The target was a probable nicotinate-nucleotide adenylyltransferase from Sellimonas.

Target sequence: MKTGIMGGTFNPIHNGHLILAEHVMEEFGLDEIWFMPNGNPPHKRPEQTGIRTGDRLAMVKLAIEGIPRFFLQTYEAEKRTVSYSYGTMEHLREACPERTFYYIIGADSLFQVETWKHPERFLRSCTMIAAKREHRETDDALESQIRHLKERYKTVILFSRAPVFEVSSSKIREMVKRGEDIHHLVPPSVASYIYNHHLYREDIEVEQRNS

Starting nanobody sequence: AVQLQASGGGFVQPGGSLRLSCAASGFTFLLYLEGWFRQAPGKEREFVSAINRLDGYTYYADSVKGRFTISRDNSKNTVYLQMNSLRAEDTATYYCARFYPGYSSLNNVRDEDTVWGQGTQVTVSS

Predicted starting complex, target first:
Amino acid sequence: MKTGIMGGTFNPIHNGHLILAEHVMEEFGLDEIWFMPNGNPPHKRPEQTGIRTGDRLAMVKLAIEGIPRFFLQTYEAEKRTVSYSYGTMEHLREACPERTFYYIIGADSLFQVETWKHPERFLRSCTMIAAKREHRETDDALESQIRHLKERYKTVILFSRAPVFEVSSSKIREMVKRGEDIHHLVPPSVASYIYNHHLYREDIEVEQRNS
Amino acid sequence: AVQLQASGGGFVQPGGSLRLSCAASGFTFLLYLEGWFRQAPGKEREFVSAINRLDGYTYYADSVKGRFTISRDNSKNTVYLQMNSLRAEDTATYYCARFYPGYSSLNNVRDEDTVWGQGTQVTVSS
Repeated sequence: MKTGIMGGTFNPIHNGHLILAEHVMEEFGLDEIWFMPNGNPPHKRPEQTGIRTGDRLAMVKLAIEGIPRFFLQTYEAEKRTVSYSYGTMEHLREACPERTFYYIIGADSLFQVETWKHPERFLRSCTMIAAKREHRETDDALESQIRHLKERYKTVILFSRAPVFEVSSSKIREMVKRGEDIHHLVPPSVASYIYNHHLYREDIEVEQRNS
Repeated sequence: AVQLQASGGGFVQPGGSLRLSCAASGFTFLLYLEGWFRQAPGKEREFVSAINRLDGYTYYADSVKGRFTISRDNSKNTVYLQMNSLRAEDTATYYCARFYPGYSSLNNVRDEDTVWGQGTQVTVSS
């Protein structure tokens, strides 16, 4: 069984994540996509991000509801400790020997993956599918980076031709703060969740004097 | 590949109604929007309305809210635009489209990211 991993913070999940996953599944004949939210960032508290892990999980569940072969994977989100991608993928490989994992990685992350903890173990643990997330990278630059990683780490990297989604999660958060309509950028159920739970409406500051 | 066939344009008097149809053929991804754009002579193309295939959520330009209704017949793979209370300024060539919703404004879709049907003329005589 060929399983794609769509990792990320998903703050919030948006149509770009879903469209990319659908394209990758069709392009490479994957059987399923696991959306795998990370836990809280290691250097930030929930109040600094303006959202709880539970809200991120709820929004992913709403976003994939009714889409065939899209599933929520809570492994990283349910851990109390920091998760590193190499450790997660090694664990999933051992826990699910009947599955072949394809990790969907953005172009910016592809240029940063060598700075991750144990990049050689991560790159050996799964096949990577690289995708553009912005129009700034050229195909030539991506192909050169893929060749470099293949030669150095003896890894398999595939390149997706999925179209680029212009708007990021951070832009969506800014639009919500300004009261702008986001119903075309996220699933309507996610937009309703954001509105009904008052997400992204205020800046959050950490008090310097702890009470 | 997706192909789109638009129909239903014509002449109407102000205050009249028309119904446009857009039949799609070929498999497409569930997460694209389907809808309508229009372009009058000498003006830029503008967004009119769209519908989400997955859950039926609808989108309207402010200039048409309350007068136009978009709908979809899943069994016929066809999108409809019911245009009521037509005005002279609604005169344009109407294009059905399947497009990415990835822009902060639906007026700013790119041709390379959009599948366009052939235009159908709507003329509202004054």

All structures and binding effects described here were computed, not measured.

The first trial changed L to N at position 106, in the nanobody's CDR3 (numbered sequentially along the chain), and computed binding went down sharply. Leucine had rested against the target's H184, whereas the mutant could not be placed with confidence. Asparagine is similar in size but polar, so it was probably a poor partner for the histidine ring.

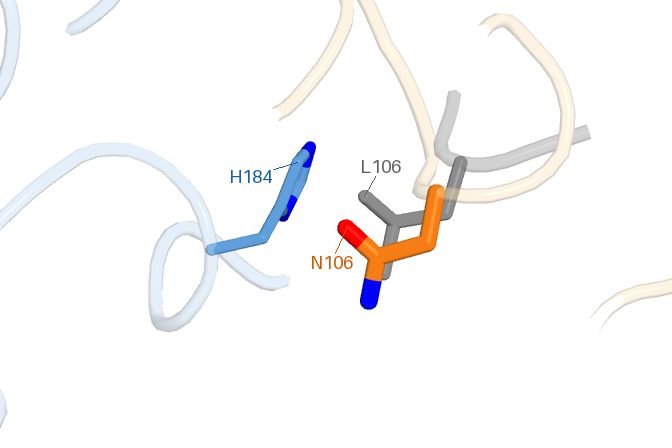
L to N at position 106, with the old side chain in gray, the new one in orange and target H184 in blue. The close-ups each come from a single predicted structure, whose polar contacts are dashed; only those that persist from model to model count as bonds in the text.

With R to L at position 110, also in CDR3, the nanobody was predicted to bind far more weakly than the starting design, which remained the baseline. Arginine had formed a hydrogen bond to target H135, something a leucine side chain cannot do, and no reliable complex emerged.

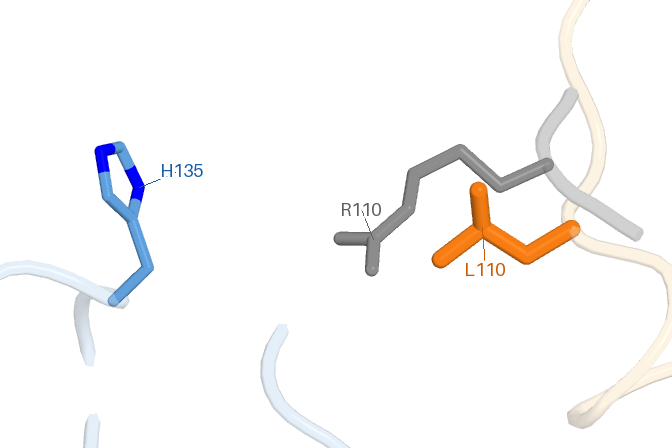
R to L at position 110, beside target H135.

The next trial, R to Q at position 110, lowered computed binding. Glutamine can form hydrogen bonds, yet it found no lasting contact with the target. Its shorter side chain may have been unable to reach H135.

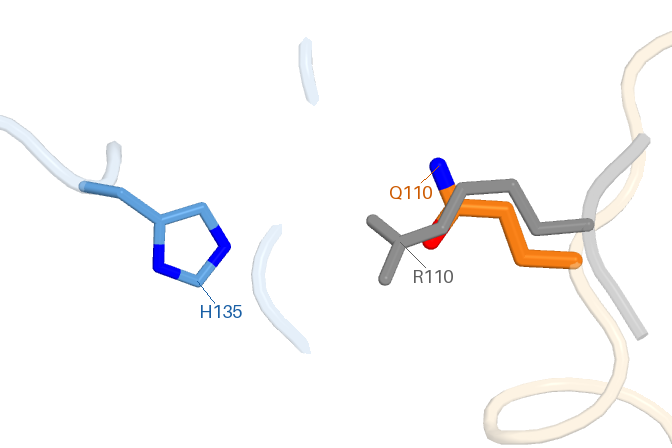
R to Q at position 110, with target H135.

In CDR1, F to G at position 29 weakened predicted binding. The ring had lain against E22, H23 and E26 on a target helix, while glycine only grazed E22. Binder Y32 also lost its hydrogen bond to target H23, although binder Y100 gained one to the backbone of target V164. That gain apparently could not repay the lost cover of the helix.

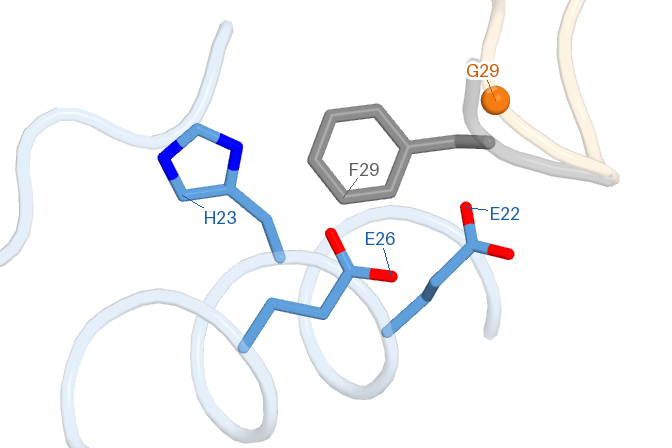
F to G at position 29, facing target E22, H23 and E26.

The CDR2 mutation Y to N at position 59 sent computed binding far down. Tyrosine had packed against H183 and H184 in a target loop and hydrogen-bonded to the H183 backbone. The mutant had no dependable binding arrangement, plausibly because asparagine lacked both the ring and the reach for these tasks.

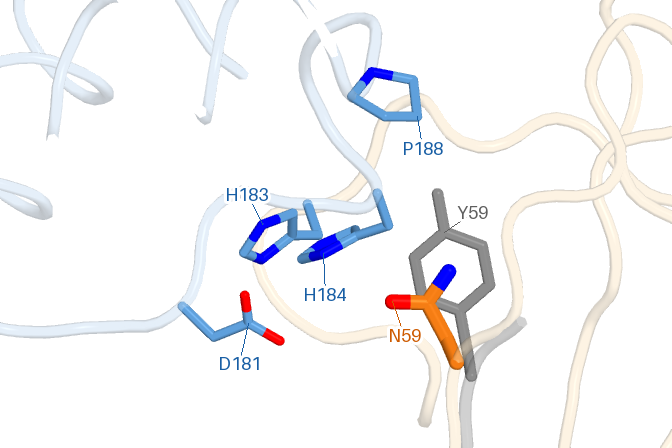
Y to N at position 59, near target D181, H183, H184 and P188.

After P to E at position 101, in CDR3, the design was predicted to bind much more weakly. Proline had sat against target I19, and the model could not settle on a placement for the mutant. A charge beside that nonpolar residue may have been costly, as may the loss of proline's restraint on the loop.

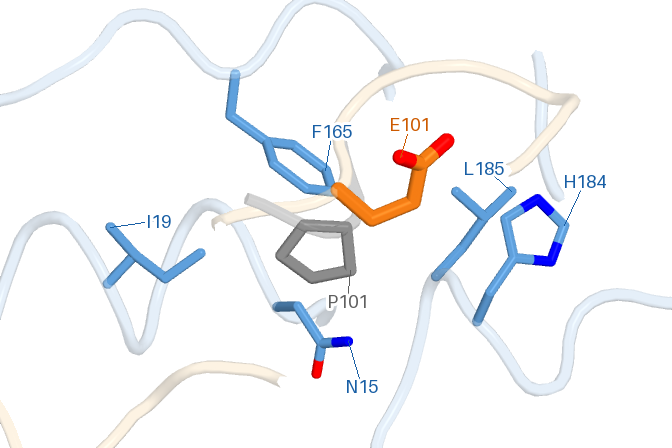
P to E at position 101, among target N15, I19, F165, H184 and L185.

One residue along, G to N at position 102 caused a large fall in computed binding. Glycine had made a backbone-to-backbone hydrogen bond with target E166. Such a close approach may leave little room for a side chain, though the mutant gave no trustworthy structure in which to check this.

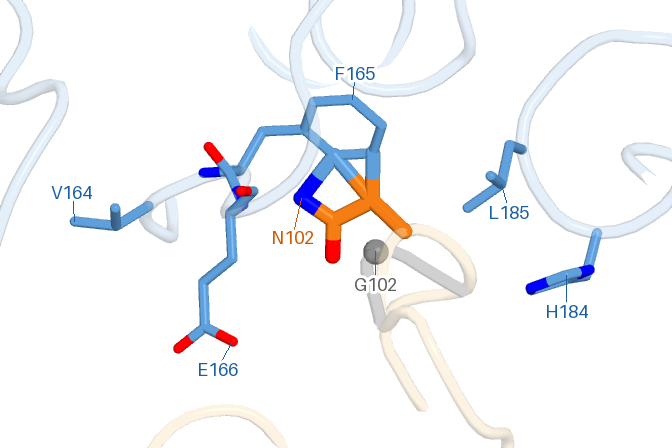
G to N at position 102, with target V164, F165, E166, H184 and L185.

The next trial combined D to W at position 55, Y to R at position 57 and L to F at position 106. This design was predicted to bind more tightly and became the baseline. In CDR2, aspartate had only brushed target P188, but tryptophan spread over N15, P187 and P188, a reasonable match given how well aromatic rings stack on proline. Binder R57 kept the old tyrosine's contact with target H183 but not with P188, while binder Y59 stopped packing against H183. Binder F106 met target H184, as leucine had. This trial alone could not divide the credit among the mutations.

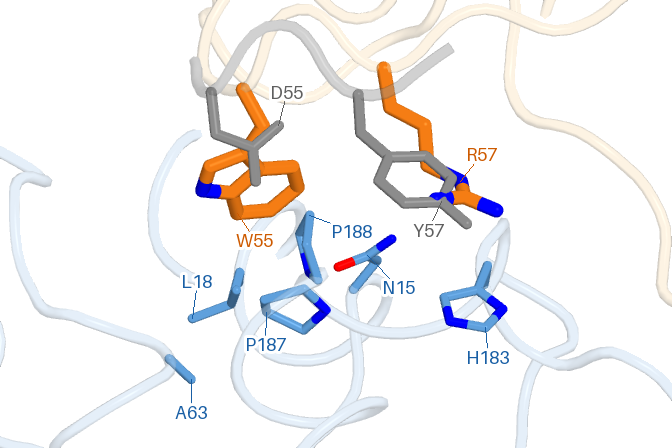
D to W at position 55 and Y to R at position 57, with target residues including N15, H183, P187 and P188.

On this new baseline, R to L at position 110 brought computed binding down. Arginine had both packed against target H135 and hydrogen-bonded to it, and leucine held no stable contact. The polar link thus seemed useful in both backgrounds.

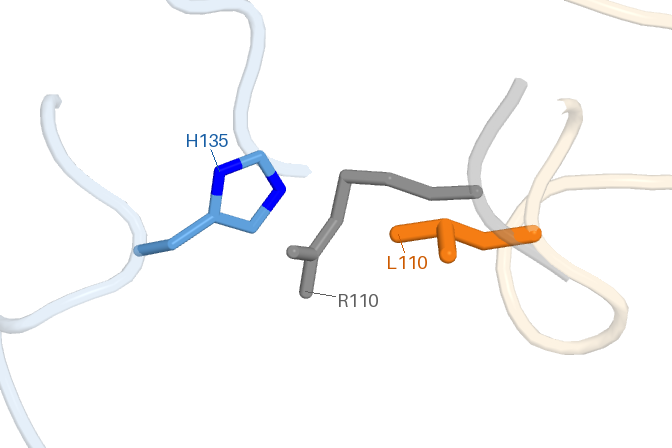
R to L at position 110, shown with target H135.

Reverting W to D at position 55 gave a design predicted to bind far more weakly. Tryptophan had covered target N15, P187 and P188, and without it the nanobody had no well-defined placement. Because binder R57 and F106 were retained, this trial isolated the tryptophan as important to the baseline.

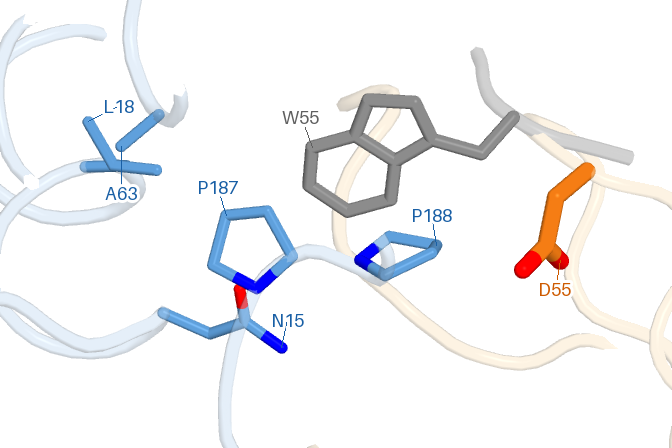
W to D at position 55, near target N15, L18, A63, P187 and P188.

With W to I at position 55, computed binding dropped steeply, and no credible complex was found. Isoleucine is nonpolar but compact and branched, so hydrophobicity alone seemed insufficient to replace a broad ring across target N15, P187 and P188.

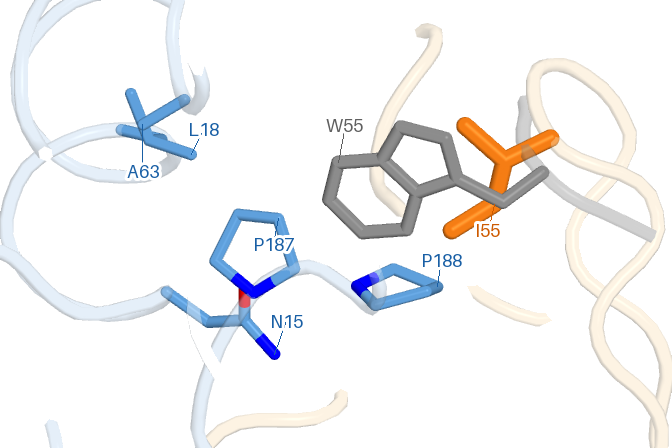
W to I at position 55, beside target N15, L18, A63, P187 and P188.

Another trial joined W to D at position 55, R to Y at position 57 and N to S at position 108, and predicted binding was much weaker. Aspartate again just skimmed target P188, while tyrosine regained its packing there alongside H183. Binder position 108, in CDR3, had no consistent contact before or after. Binder L31 picked up target E22 and I67, and binder P101 picked up target N15, without rescuing the design. Given the single reversion, the missing tryptophan was the likeliest cause.

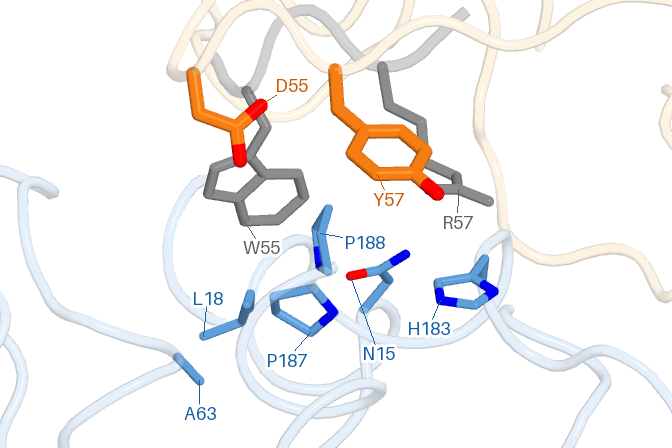
W to D at position 55 and R to Y at position 57, with target residues including N15, H183, P187 and P188.

Changing R to Y at position 110 reduced computed binding. Tyrosine leaned on target F165 instead of engaging H135, and binder L31 gained contact with target E22. The new packing was apparently worth less than arginine's interaction with the histidine.

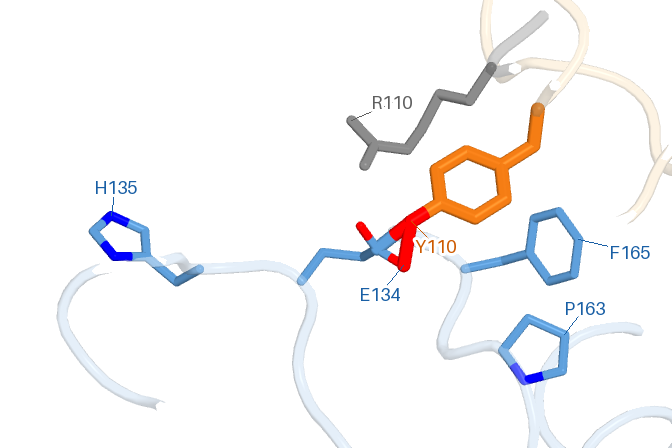
R to Y at position 110, among target E134, H135, P163 and F165.

The mutation W to M at position 55 left the nanobody predicted to bind much more weakly, with its position on the target uncertain. Methionine is long and flexible but has no flat face to lay over target N15, P187 and P188. Together with aspartate and isoleucine, it suggested a need for a large aromatic surface here.

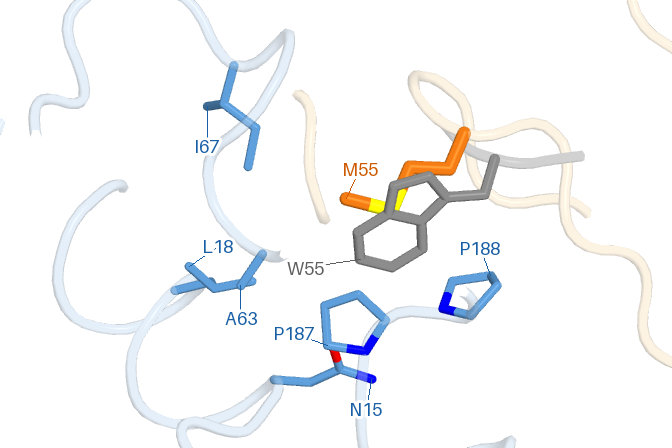
W to M at position 55, with target N15, L18, A63, I67, P187 and P188.

With E to K at position 112, in CDR3, computed binding went up, and the mutation joined the baseline. Glutamate had made only glancing contact with target H135, and lysine had no regular partner, so the contacts did not explain the gain. A longer-range effect of reversing the charge was one possibility.

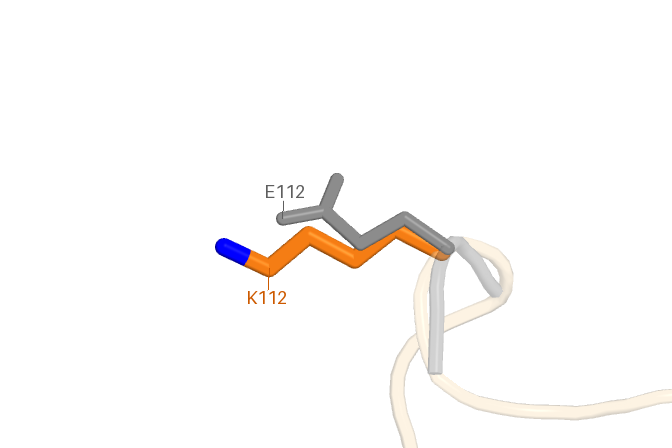
E to K at position 112, with the old binder laid onto the new pose and no target residue close enough to draw.

Back in CDR1, L to V at position 31 was predicted to tighten binding and was carried forward. Valine preserved leucine's packing against target L18 and I19 and the backbone hydrogen bond to E22, and added packing against N15 and E22. The nanobody also shifted, bringing its L30 onto target I67, its Y32 onto target F165 and its Y100 onto target N15. In exchange, binder F29 left target E26, and Y100 lost its packing and hydrogen bond at target P163. The shorter side chain may have let the loops settle better around the helix.

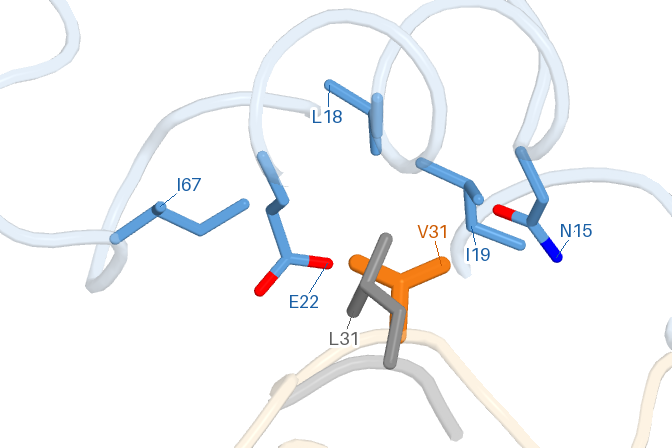
L to V at position 31, facing target N15, L18, I19, E22 and I67.

Mutating G to F at position 102 made computed binding go down. In this baseline, the glycine backbone had hydrogen-bonded to target H184, and phenylalanine traded that bond for packing against target F165. Binder P101 lost contact with H184. Binder Y100 gave up target V167 and its hydrogen bond to the L185 backbone, bonding instead to target N15 and the H184 backbone. As with asparagine, an added side chain seemed to disturb the fit of CDR3.

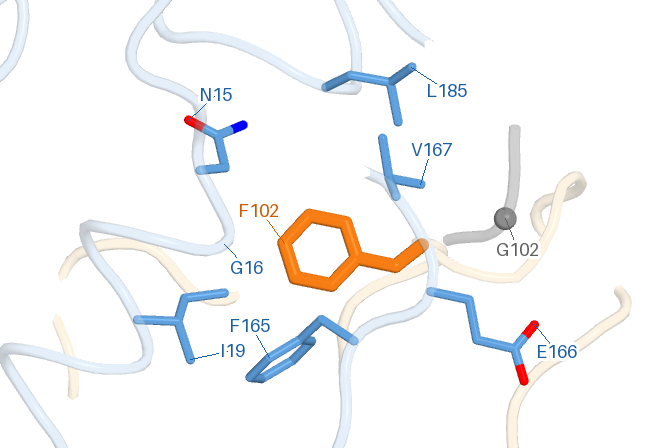
G to F at position 102, with target residues including N15, F165, V167 and L185.

The best design overall carried D to W at position 55, Y to R at position 57, L to F at position 106, E to K at position 112 and L to V at position 31. It had a confidently modelled interface and was predicted to bind far more tightly than the starting nanobody.

Final sequence: AVQLQASGGGFVQPGGSLRLSCAASGFTFLVYLEGWFRQAPGKEREFVSAINRLWGRTYYADSVKGRFTISRDNSKNTVYLQMNSLRAEDTATYYCARFYPGYSSFNNVRDKDTVWGQGTQVTVSS

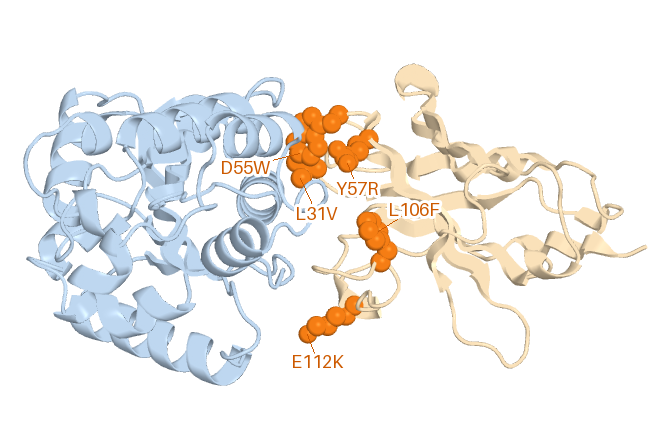
The whole final complex, with the target in pale blue, the binder in pale orange and side chains that differ from the start as orange spheres.

Against this target, the predictions favored nonpolar and aromatic cover of the helix from N15 to E26. The binder supplied it with rings at F27, F29 and Y32 and a compact valine at position 31, supported by hydrogen bonds to target E22 and H23. At binder position 55, they strongly preferred tryptophan, which bridged target N15 and L18 to P187 and P188.

Along the target's loops, the favored design placed binder Y59 at H183 and H184, leucine or phenylalanine at position 106 against H184, and arginine at position 110 within reach of H135. Binder P101 and G102 lay at target H184, flanked by Y100 and Y103, whose broad contacts around target V167 were never tested by substitution. Lysine was preferred to glutamate at binder position 112 for unclear reasons, and the separate value of R57 remained unknown. The predictions argued against removing the rings at binder positions 29, 55 and 59, introducing a charge at 101 or a small polar residue at 106, adding a side chain at 102, or replacing R110, even where a mutation brought new contacts.